Mutational analysis of an antibody Fv against a bacterial resolvase-like protein

The target was a bacterial resolvase-like protein, possibly a single domain of it, and the binder was an antibody Fv.

Target sequence: MTGLKIGYARVSTTGQDLTAQREGLIAFGVHPDEVYVDHGLTGTNRTRPGLREALAAVRSGDTLVVTKLDRLARSLPDARNIADELTTKGVTLSIGGS

Starting design: VH: EVQLQESGPSLVKPSQTLSLTCSVTGDSITSDFWNWIRKFPGNKLEYMGYIDKNEDIYYNPSLESRISITRDTSKNQYYLQLNSVTTEDTATYFCARDNRDPELGYWGQGTTLTVSS VL: QAVVTQESALTTSPGETVTLTCRSSTGALDKGNYLNWVQEKPDHLFTGLIGGTSNRAPGVPARFSGSLIGDKAALTITGAQTEDEAIYFCALRRSKNYVFGGGTKLTVL

The two are predicted to dock like this:
């Protein structure tokens, strides 16, 4: 694997949920400074500035890592659209370390 | 194999725009990442940015308002512009190829630019 | 923003093993890090030695190796040679950026 791993987390509460996702991402090989976060505020988090920052941080050959698909996408069609966009950029999507 | 050669002026006055060319032979600039890096007096290196195979561009935030990186694939060249230079921009400027394994593997010989009135 | 710190100078002798280190101000350098090592010889002759913390570039002598030791990245030269006298920079990749250390001048007597 020749690229950098960039992590994305989406949390609905503070403290403990974020810590668990960060630890999971670190276990999958993401450096702590390369974890981008959205706080899951209902209705207002559709813009997902953390995801936008994560997508801006990857380049061709890198991997975007999430612990679970539902941290990244809200439906299967949404997941496929995001995966297709990443493929066009030459970026691999890893879910749960796979 | 791959060779990179920087060219441009050696002296620029404050407030002017620096323009440098990197000429690449032995590989096409339509692959990999093509970088600019500078070395200040005192052994300080600063990464400036890249242009890649898809014309995606990255600029170091410290330079973001002043820097432009472009390319001409027909000449196999890529370019650096740095606007509004000051004496603090005096450095040796390098172009470098990043083929991701290793990253930043091949560098040009560098071109020294002095900013002085 | 990360500050990357290296020894300013080290002296070794031909045949000895020497280790150069690279530390980040933002925390331990561990398995999630992407470290590069470049060599500068006189007249601005830069060559990439190590990428991805431990991956030696093609054509780089086997005496050069990259690793993580404790909370630092390390470049080890096993059996140093006089031509290894140079300045060695580490570069920490963060996102699309690189943060360089101040460089270590290695003298081989």
């Amino acid at each position: 694997m020749t690229g950098l791993k960039i992590g994305y987390a989406r949390v609905s509460t503070t403290g403990q949920d974020l810590t668990a996702q960060r630890e999971g991402l670190i276990a999958f090989g993401v450096h702590p400074d390369e974890v981008y976060v959205d706080h899951g505020l209902t209705g207002t988090n559709r813009t997902r500035p953390g995801l936008r920052e994560a997508l801006a941080a990857v380049r061709s050959g890198d991997t975007l890592v999430v612990t679970k698909l539902d941290r990244l996408a809200r439906s299967l069609p949404d997941a496929r659209n995001i995966a297709d966009e990443l493929t066009t950029k030459g970026v691999t999507l890893s879910i749960g370390g796979s | 194999e791959v060779q990179l050669q920087e060219s441009g002026p050696s002296l620029v006055k404050p407030s002017q725009t620096l323009s440098l060319t990197c000429s690449v032979t032995g590989d096409s600039i339509t692959s990999d990442f093509w970088n600019w890096i500078r070395k200040f007096p005192g052994n300080k290196l600063e990464y400036m940015g890249y242009i890649d195979k898809n014309e995606d561009i990255y600029y170091n935030p410290s330079l973001e308002s002043r820097i432009s990186i472009t390319r001409d694939t027909s000449k196999n060249q890529y370019y650096l512009q740095l606007n509004s230079v000051t004496t603090e921009d005096t450095a040796t400027y390098f172009c470098a190829r990043d083929n991701r394994d290793p990253e930043l593997g091949y560098w040009g010989q560098g071109t020294t630019l002095t900013v002085s009135s | 923003q990360a500050v990357v710190t290296q020894e300013s100078a080290l002296t070794t002798s031909p045949g000895e093993t020497v280790t150069l280190t690279c530390r980040s101000s933002t925390g331990a350098l561990d398995k999630g890090n992407y470290l590069n090592w470049v060599q500068e010889k006189p007249d601005h002759l830069f060559t990439g030695l190590i990428g991805g913390t431990s991956n030696r570039a093609p054509g780089v002598p086997a005496r050069f190796s990259g690793s993580l030791i404790g909370d630092k990245a390390a470049l080890t030269i096993t059996g140093a040679q006089t031509e290894d006298e140079a300045i060695y920079f580490c570069a920490l990749r963060r996102s699309k950026n690189y943060v360089f250390g101040g460089g270590t001048k290695l003298t081989v007597l």

The site comprised the target's N-terminus (Met1 to Leu4), a loop carrying His31, Asp33 and Glu34, and a helix end and loop running from Ala56 through Arg59 to Asp62. Binder residues carry the prefix H: (heavy) or L: (light) and are numbered sequentially along each chain; target residues have no prefix. All structures and outcomes were computed, and none was tested experimentally. Each step mutated the running best, initially the starting design, and was compared with it.

Step 1. H:Tyr50Glu replaced a CDR-H2 ring lying against Arg59, and L:Asn33Leu a CDR-L1 amide hydrogen-bonded to His31. Carrying both, the binder was predicted to attach less firmly. The variant could not be placed reliably. Glutamate offers charge but no flat face, and leucine's side chain cannot hydrogen-bond, so either could have been responsible.

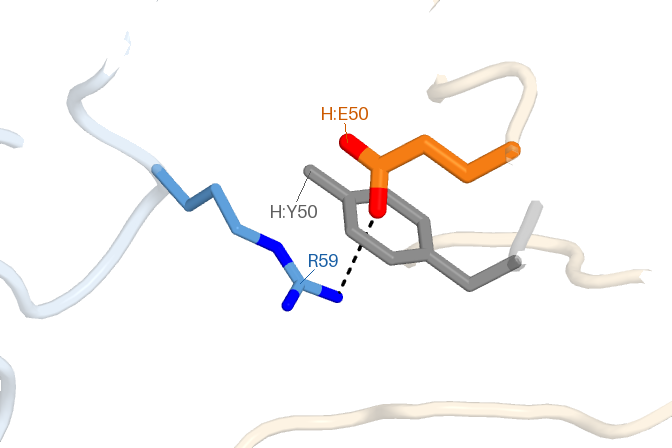
H:Tyr50Glu beside Arg59, with the old side chain gray, the new one orange and target residues blue. In every panel, a dashed line is a polar contact in that particular model; the description keeps to bonds found in a majority of the models.

Step 2. L:Lys31Tyr and L:Tyr98Glu altered residues that only grazed the target, the first at Ile26 and Ala27, the second at Arg59. So edited, the binder was expected to bind less strongly. Its position became uncertain, which such faint original contacts did not explain.

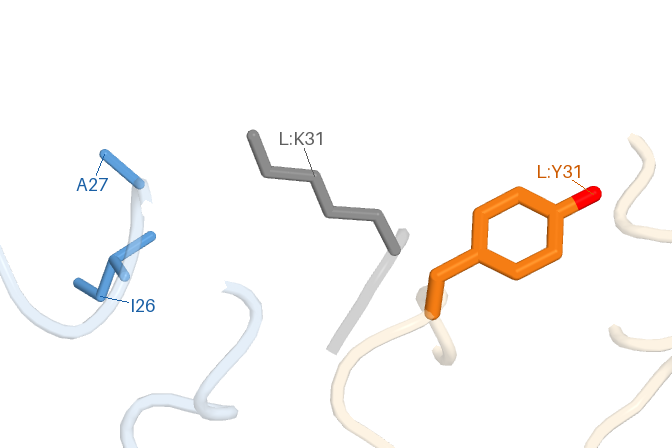
L:Lys31Tyr near Ile26 and Ala27.

Step 3. H:Phe33Tyr added a hydroxyl to the CDR-H1 ring resting on Arg59 and Ser60, while H:Asp101Asn neutralised a CDR-H3 residue just reaching Thr2. The computed effect on binding was negative. No dependable complex emerged; the hydroxyl may have lacked room, or the lost charge may have mattered.

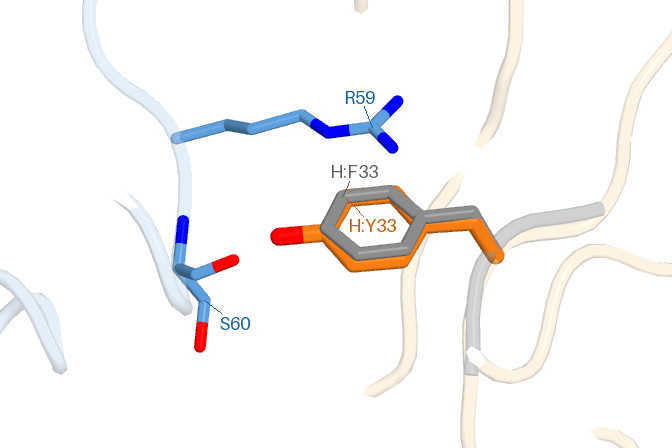
H:Phe33Tyr with Arg59 and Ser60, the variant overlaid on the earlier pose.

Step 4. L:Lys31Ile changed the lysine skirting Ile26 and Ala27. L:Lys96Gln changed a CDR-L3 lysine that hydrogen-bonded to the backbone of Ala56 and Val58 and lay against Ala57 and Arg59. Given these mutations, the binder was predicted to bind worse. Its placement was unresolved. Exposed carbonyls at a helix end favor a positive partner, which glutamine may have failed to replace.

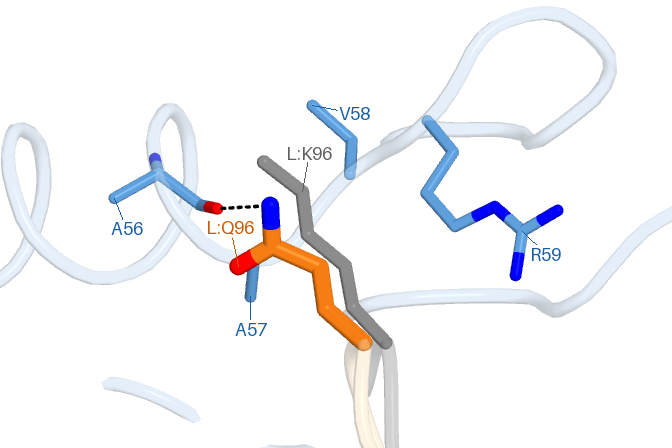
L:Lys96Gln beside Ala56 through Arg59.

Step 5. The binder was changed by H:Lys53His, at a CDR-H2 hydrogen bond to Ser60, and L:Arg94Lys, at a CDR-L3 residue that bonded to His31 and formed a salt bridge with Asp33. What followed was a predicted enhancement, and this became the running best. L:Lys94 kept only the salt bridge, H:His53 scarcely reached Ser60, and H:Asp101 settled against Met1. The two lost hydrogen bonds thus seemed dispensable, though the source of the gain was unclear.

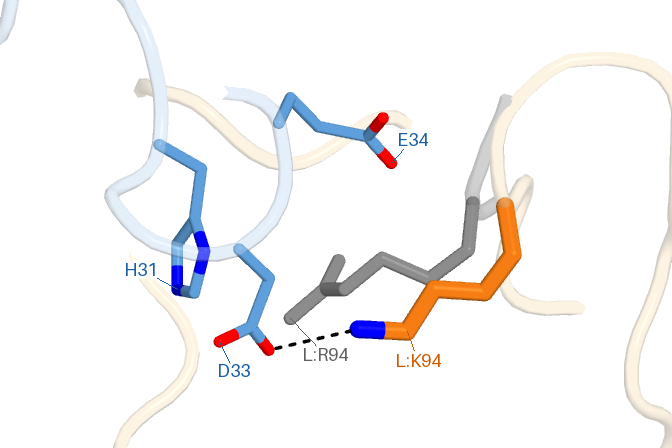
L:Arg94Lys with His31, Asp33 and Glu34.

Step 6. L:Thr26Ala removed a hydroxyl bonded to Asp33. L:Arg93Tyr replaced an arginine that lay against Leu4 and Arg59 and paired with Asp62. With these, the binder was expected to attach far less firmly. No credible arrangement was found, plausibly because both acidic target residues lost a partner.

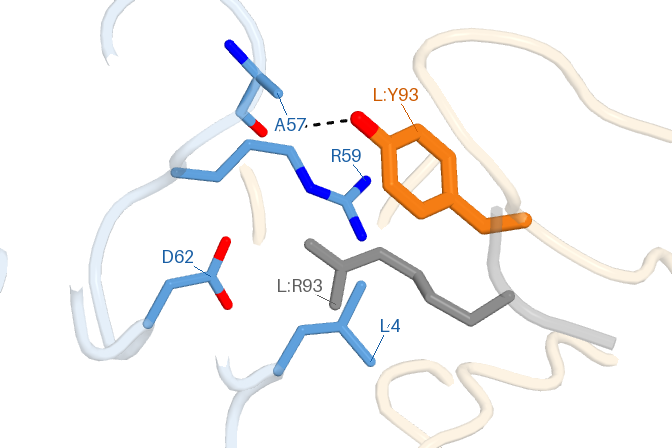
L:Arg93Tyr among Leu4, Ala57, Arg59 and Asp62.

Step 7. H:Phe33Ile exchanged the ring on Arg59 and Ser60 for a branched chain. H:Arg100Glu reversed the charge of a residue touching Met1 and hydrogen-bonded to the Gly61 backbone. The edited binder was predicted to bind much less strongly. It could not be positioned with confidence. Glutamate cannot donate to a backbone carbonyl and may have been repelled by Asp62, compounding the loss of the ring.

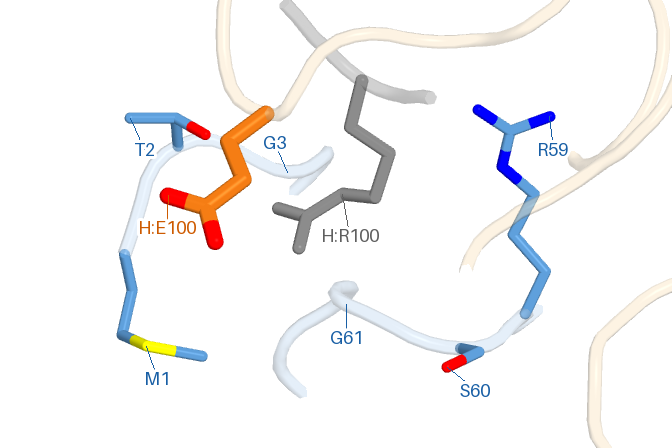
H:Arg100Glu near Met1 to Gly3 and Arg59 to Gly61.

Step 8. H:Asp101Glu lengthened the acid touching Met1, and L:Lys96Arg enlarged the base bonded to the Ala56 backbone. The modelled effect on binding was positive, and both were carried forward. H:Glu101 stayed on Met1, while L:Arg96 kept the bond and added Val58 to its packing on Ala57 and Arg59. Broader coverage of the helix end may have outweighed its proximity to the like-charged Lys89 and the loss of H:Arg100's packing on Gly61.

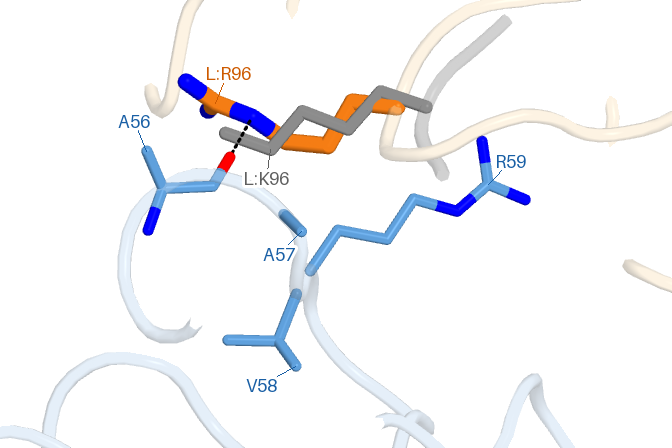
L:Lys96Arg against Ala56 through Arg59.

Step 9. L:Gly32Ala added a methyl at the fringe of Leu4, Gly29 and His31, and L:Arg93Gly deleted the side chain paired with Asp62. Given this pair, the binder was predicted to bind far worse. Its location was again indeterminate. A second large setback involving L:Arg93 suggested that its reach and charge mattered, despite the nearby positive Arg59.

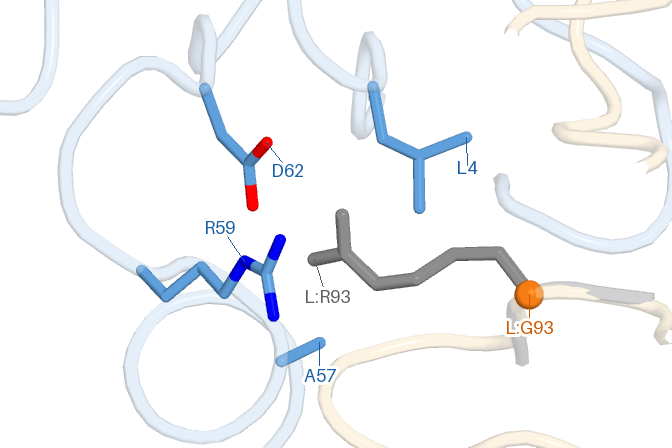
L:Arg93Gly with Leu4, Ala57, Arg59 and Asp62, the variant overlaid on the earlier pose.

Step 10. L:Ser95Arg enlarged a residue resting on Ala57, and L:Arg96Lys restored lysine at the helix end. What followed was essentially no net change in predicted binding, so the running best stood. L:Arg95 gained a salt bridge with Glu53 and a hydrogen bond to Tyr36, while L:Lys96 gave up Val58. The changes may have cancelled, or the new polar contacts may have barely repaid the cost of displacing water.

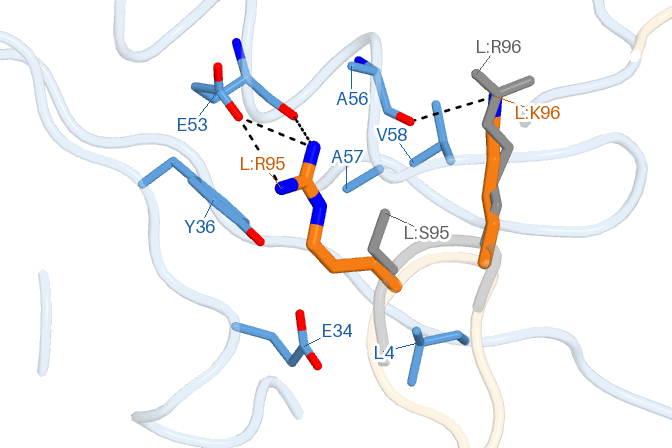
L:Ser95Arg and L:Arg96Lys with Tyr36, Glu53 and Ala56 to Val58.

Step 11. H:Glu103Trp replaced a CDR-H3 salt bridge to Arg59, and L:Asp30Glu extended a residue brushing His31 and Pro32. Carrying them, the binder was expected to attach less firmly. The tryptophan found no lasting contact. L:Glu30 packed on His31, but the hydrogen bonds from L:Thr26 to Asp33 and L:Ala28 to His31 disappeared, suggesting that CDR-L1 had been nudged out of place.

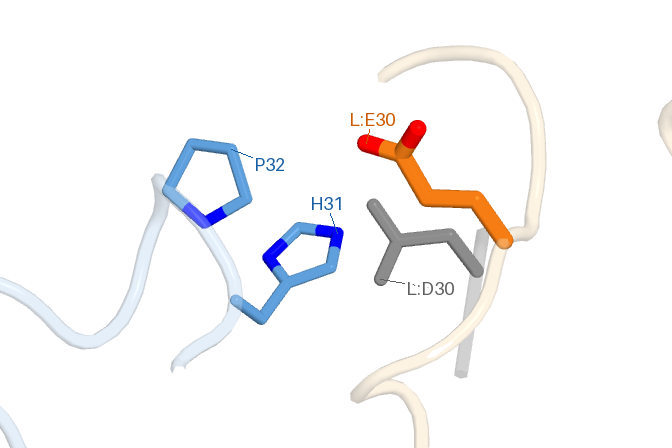
L:Asp30Glu beside His31 and Pro32.

Step 12. H:Phe33Ile again replaced the ring on Arg59 and Ser60, now with H:His53Tyr at the edge of Ser60. So edited, the binder was predicted to bind less strongly. H:Ile33 touched only Arg59, while H:Tyr53 hydrogen-bonded to Ser60 and H:Asn54 to the Thr88 backbone. However, L:Thr26, L:Ala28 and L:Asn33 lost their bonds to Asp33 and His31, as though the Fv had tilted toward its heavy chain.

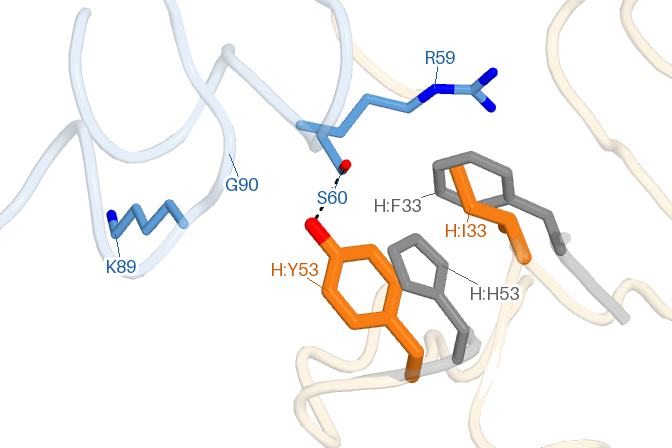
H:Phe33Ile and H:His53Tyr with Arg59, Ser60, Lys89 and Gly90.

Step 13. H:Asp98Arg reversed the charge of a salt-bridge partner of Arg59. L:Tyr34Lys replaced a ring that covered Thr2 to Leu4 and bonded to the Thr2 backbone. The computed effect on binding was strongly negative. No trustworthy complex resulted. Arginine would be expected to repel Arg59, and lysine would cover the N-terminus poorly.

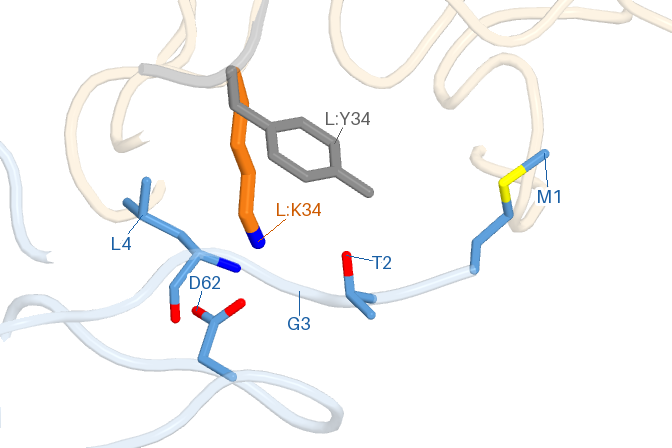
L:Tyr34Lys with Met1 to Leu4 and Asp62, the variant overlaid on the earlier pose.

Step 14. H:Arg100Lys and L:Asp30Thr altered marginal contacts, the former with Met1 and Arg59 to Gly61, the latter with His31 and Pro32. Given both, the binder was predicted to bind about as well, and neither was kept. H:Lys100 bonded to the Ser60 backbone and L:Thr30 rested on His31. Retaining a positive charge and a short side chain, respectively, apparently disturbed little.

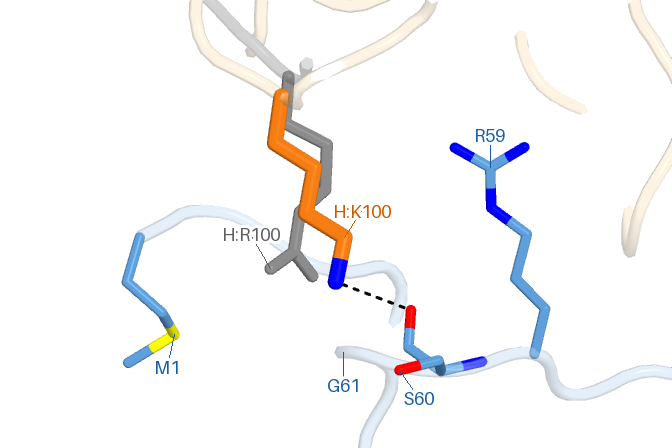
H:Arg100Lys near Met1, Arg59, Ser60 and Gly61.

Step 15. The binder was changed by H:Phe33Leu, over Arg59 and Ser60, and L:Ala28Asp, at a residue whose backbone bonded to His31. What followed was a large predicted impairment. The binding geometry was left undefined. Leucine lacks an aromatic face for Arg59, and the new aspartate may have been unwelcome near the target's Asp33.

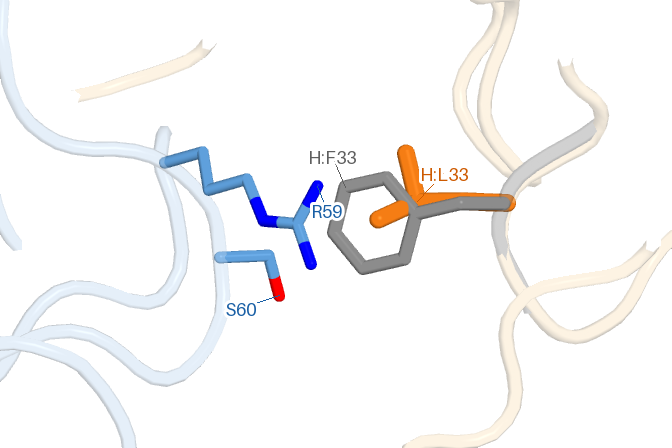
H:Phe33Leu with Arg59 and Ser60, the variant overlaid on the earlier pose.

Step 16. L:Gly32Tyr put a ring at the margin of Leu4, Gly29 and His31, and L:Asn33Gly removed an amide bonded to His31. With these, the binder was expected to attach less firmly. L:Tyr32 lay on Gly29 and L:Ser95 bonded to Glu34, but L:Gly33 made no stable contact. The additions probably did not make up for the weakened hold on His31.

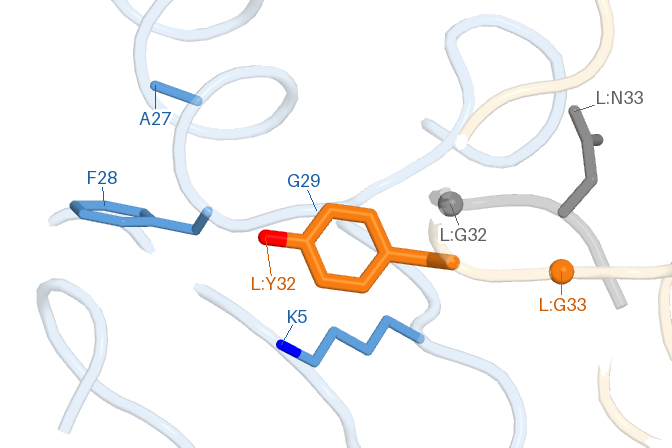
L:Gly32Tyr and L:Asn33Gly near Lys5 and Ala27 to Gly29, the old binder overlaid on the new pose.

Step 17. H:Asn54Ser shortened a residue grazing Thr88, and L:Tyr98Asp replaced a tyrosine by then hydrogen-bonded to Arg59. The edited binder was predicted to bind less strongly. Neither new residue engaged the target consistently. As with glutamate earlier, an acid at L:98 brought no evident benefit near Arg59, perhaps because it lacked the ring's reach and bulk.

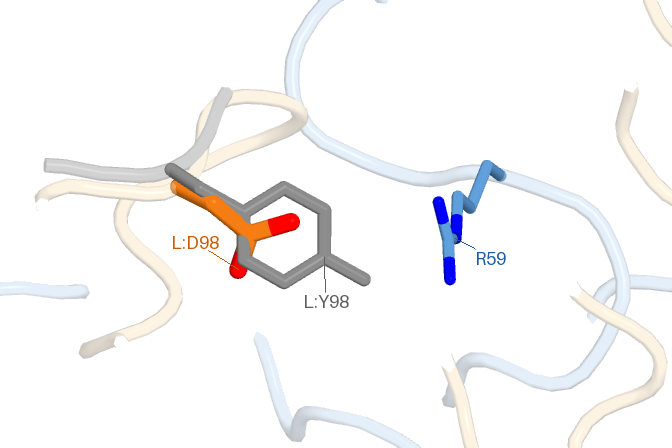
L:Tyr98Asp near Arg59.

Step 18. H:Glu103Ser removed a salt bridge to Arg59, and L:Ser95Gly removed a side chain resting on Ala57. The modelled effect on binding was positive, and the pair was retained. H:Ser103 only skimmed Arg59, while the L:Gly95 backbone hydrogen-bonded to Glu34. Glycine may have let CDR-L3 settle more comfortably, and H:Asp98 apparently sufficed to balance Arg59.

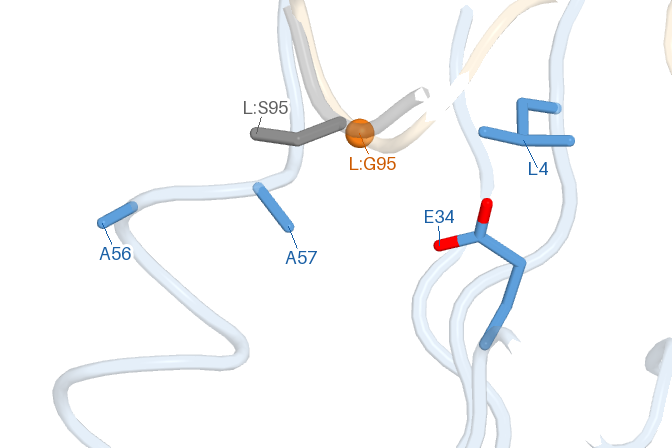
L:Ser95Gly among Leu4, Glu34, Ala56 and Ala57.

The design from step 18 was the best overall, with a confidently modelled interface and far better predicted binding than the start. It carried H:Lys53His, H:Asp101Glu, H:Glu103Ser, L:Arg94Lys, L:Ser95Gly and L:Lys96Arg.

Final design: VH: EVQLQESGPSLVKPSQTLSLTCSVTGDSITSDFWNWIRKFPGNKLEYMGYIDHNEDIYYNPSLESRISITRDTSKNQYYLQLNSVTTEDTATYFCARDNREPSLGYWGQGTTLTVSS VL: QAVVTQESALTTSPGETVTLTCRSSTGALDKGNYLNWVQEKPDHLFTGLIGGTSNRAPGVPARFSGSLIGDKAALTITGAQTEDEAIYFCALRKGRNYVFGGGTKLTVL

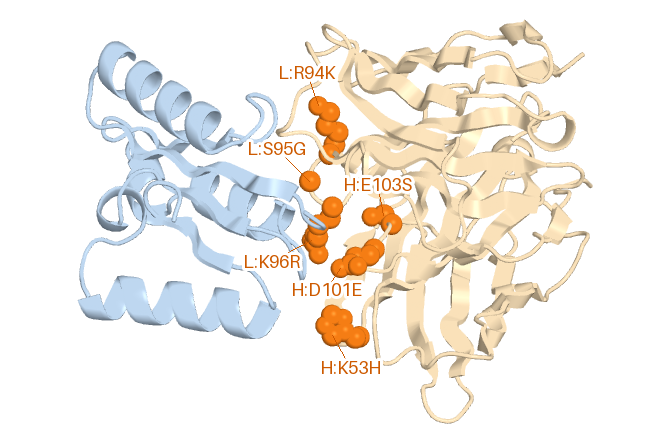
The final complex, with the target pale blue, the binder pale orange and side chains differing from the start as orange spheres.

Because mutations always came in pairs, individual preferences remained inferences. The predictions favored enclosing Arg59 with aromatic rings at H:Phe33 and H:Tyr50 and an acid at H:Asp98; a second acid at H:103 was dispensable. They favored positive side chains in CDR-L3, with L:Arg93 facing Asp62, L:Lys94 facing Asp33, and arginine or lysine at L:96 on the helix end, alongside a glycine at L:95 bonding to Glu34. CDR-L1 completed the interface, with L:Tyr34 over the N-terminus and L:Thr26, L:Asn33 and the L:Ala28 backbone holding Asp33 and His31.

The predictions disfavored replacing H:Phe33 or L:Arg93, reversing the charge at H:98 or H:100, and exchanging the tyrosines around Arg59 for acids. Above all, they favored conserving this core, and disfavored new peripheral contacts gained at the expense of the hydrogen bonds to His31 and Asp33 made by CDR-L1.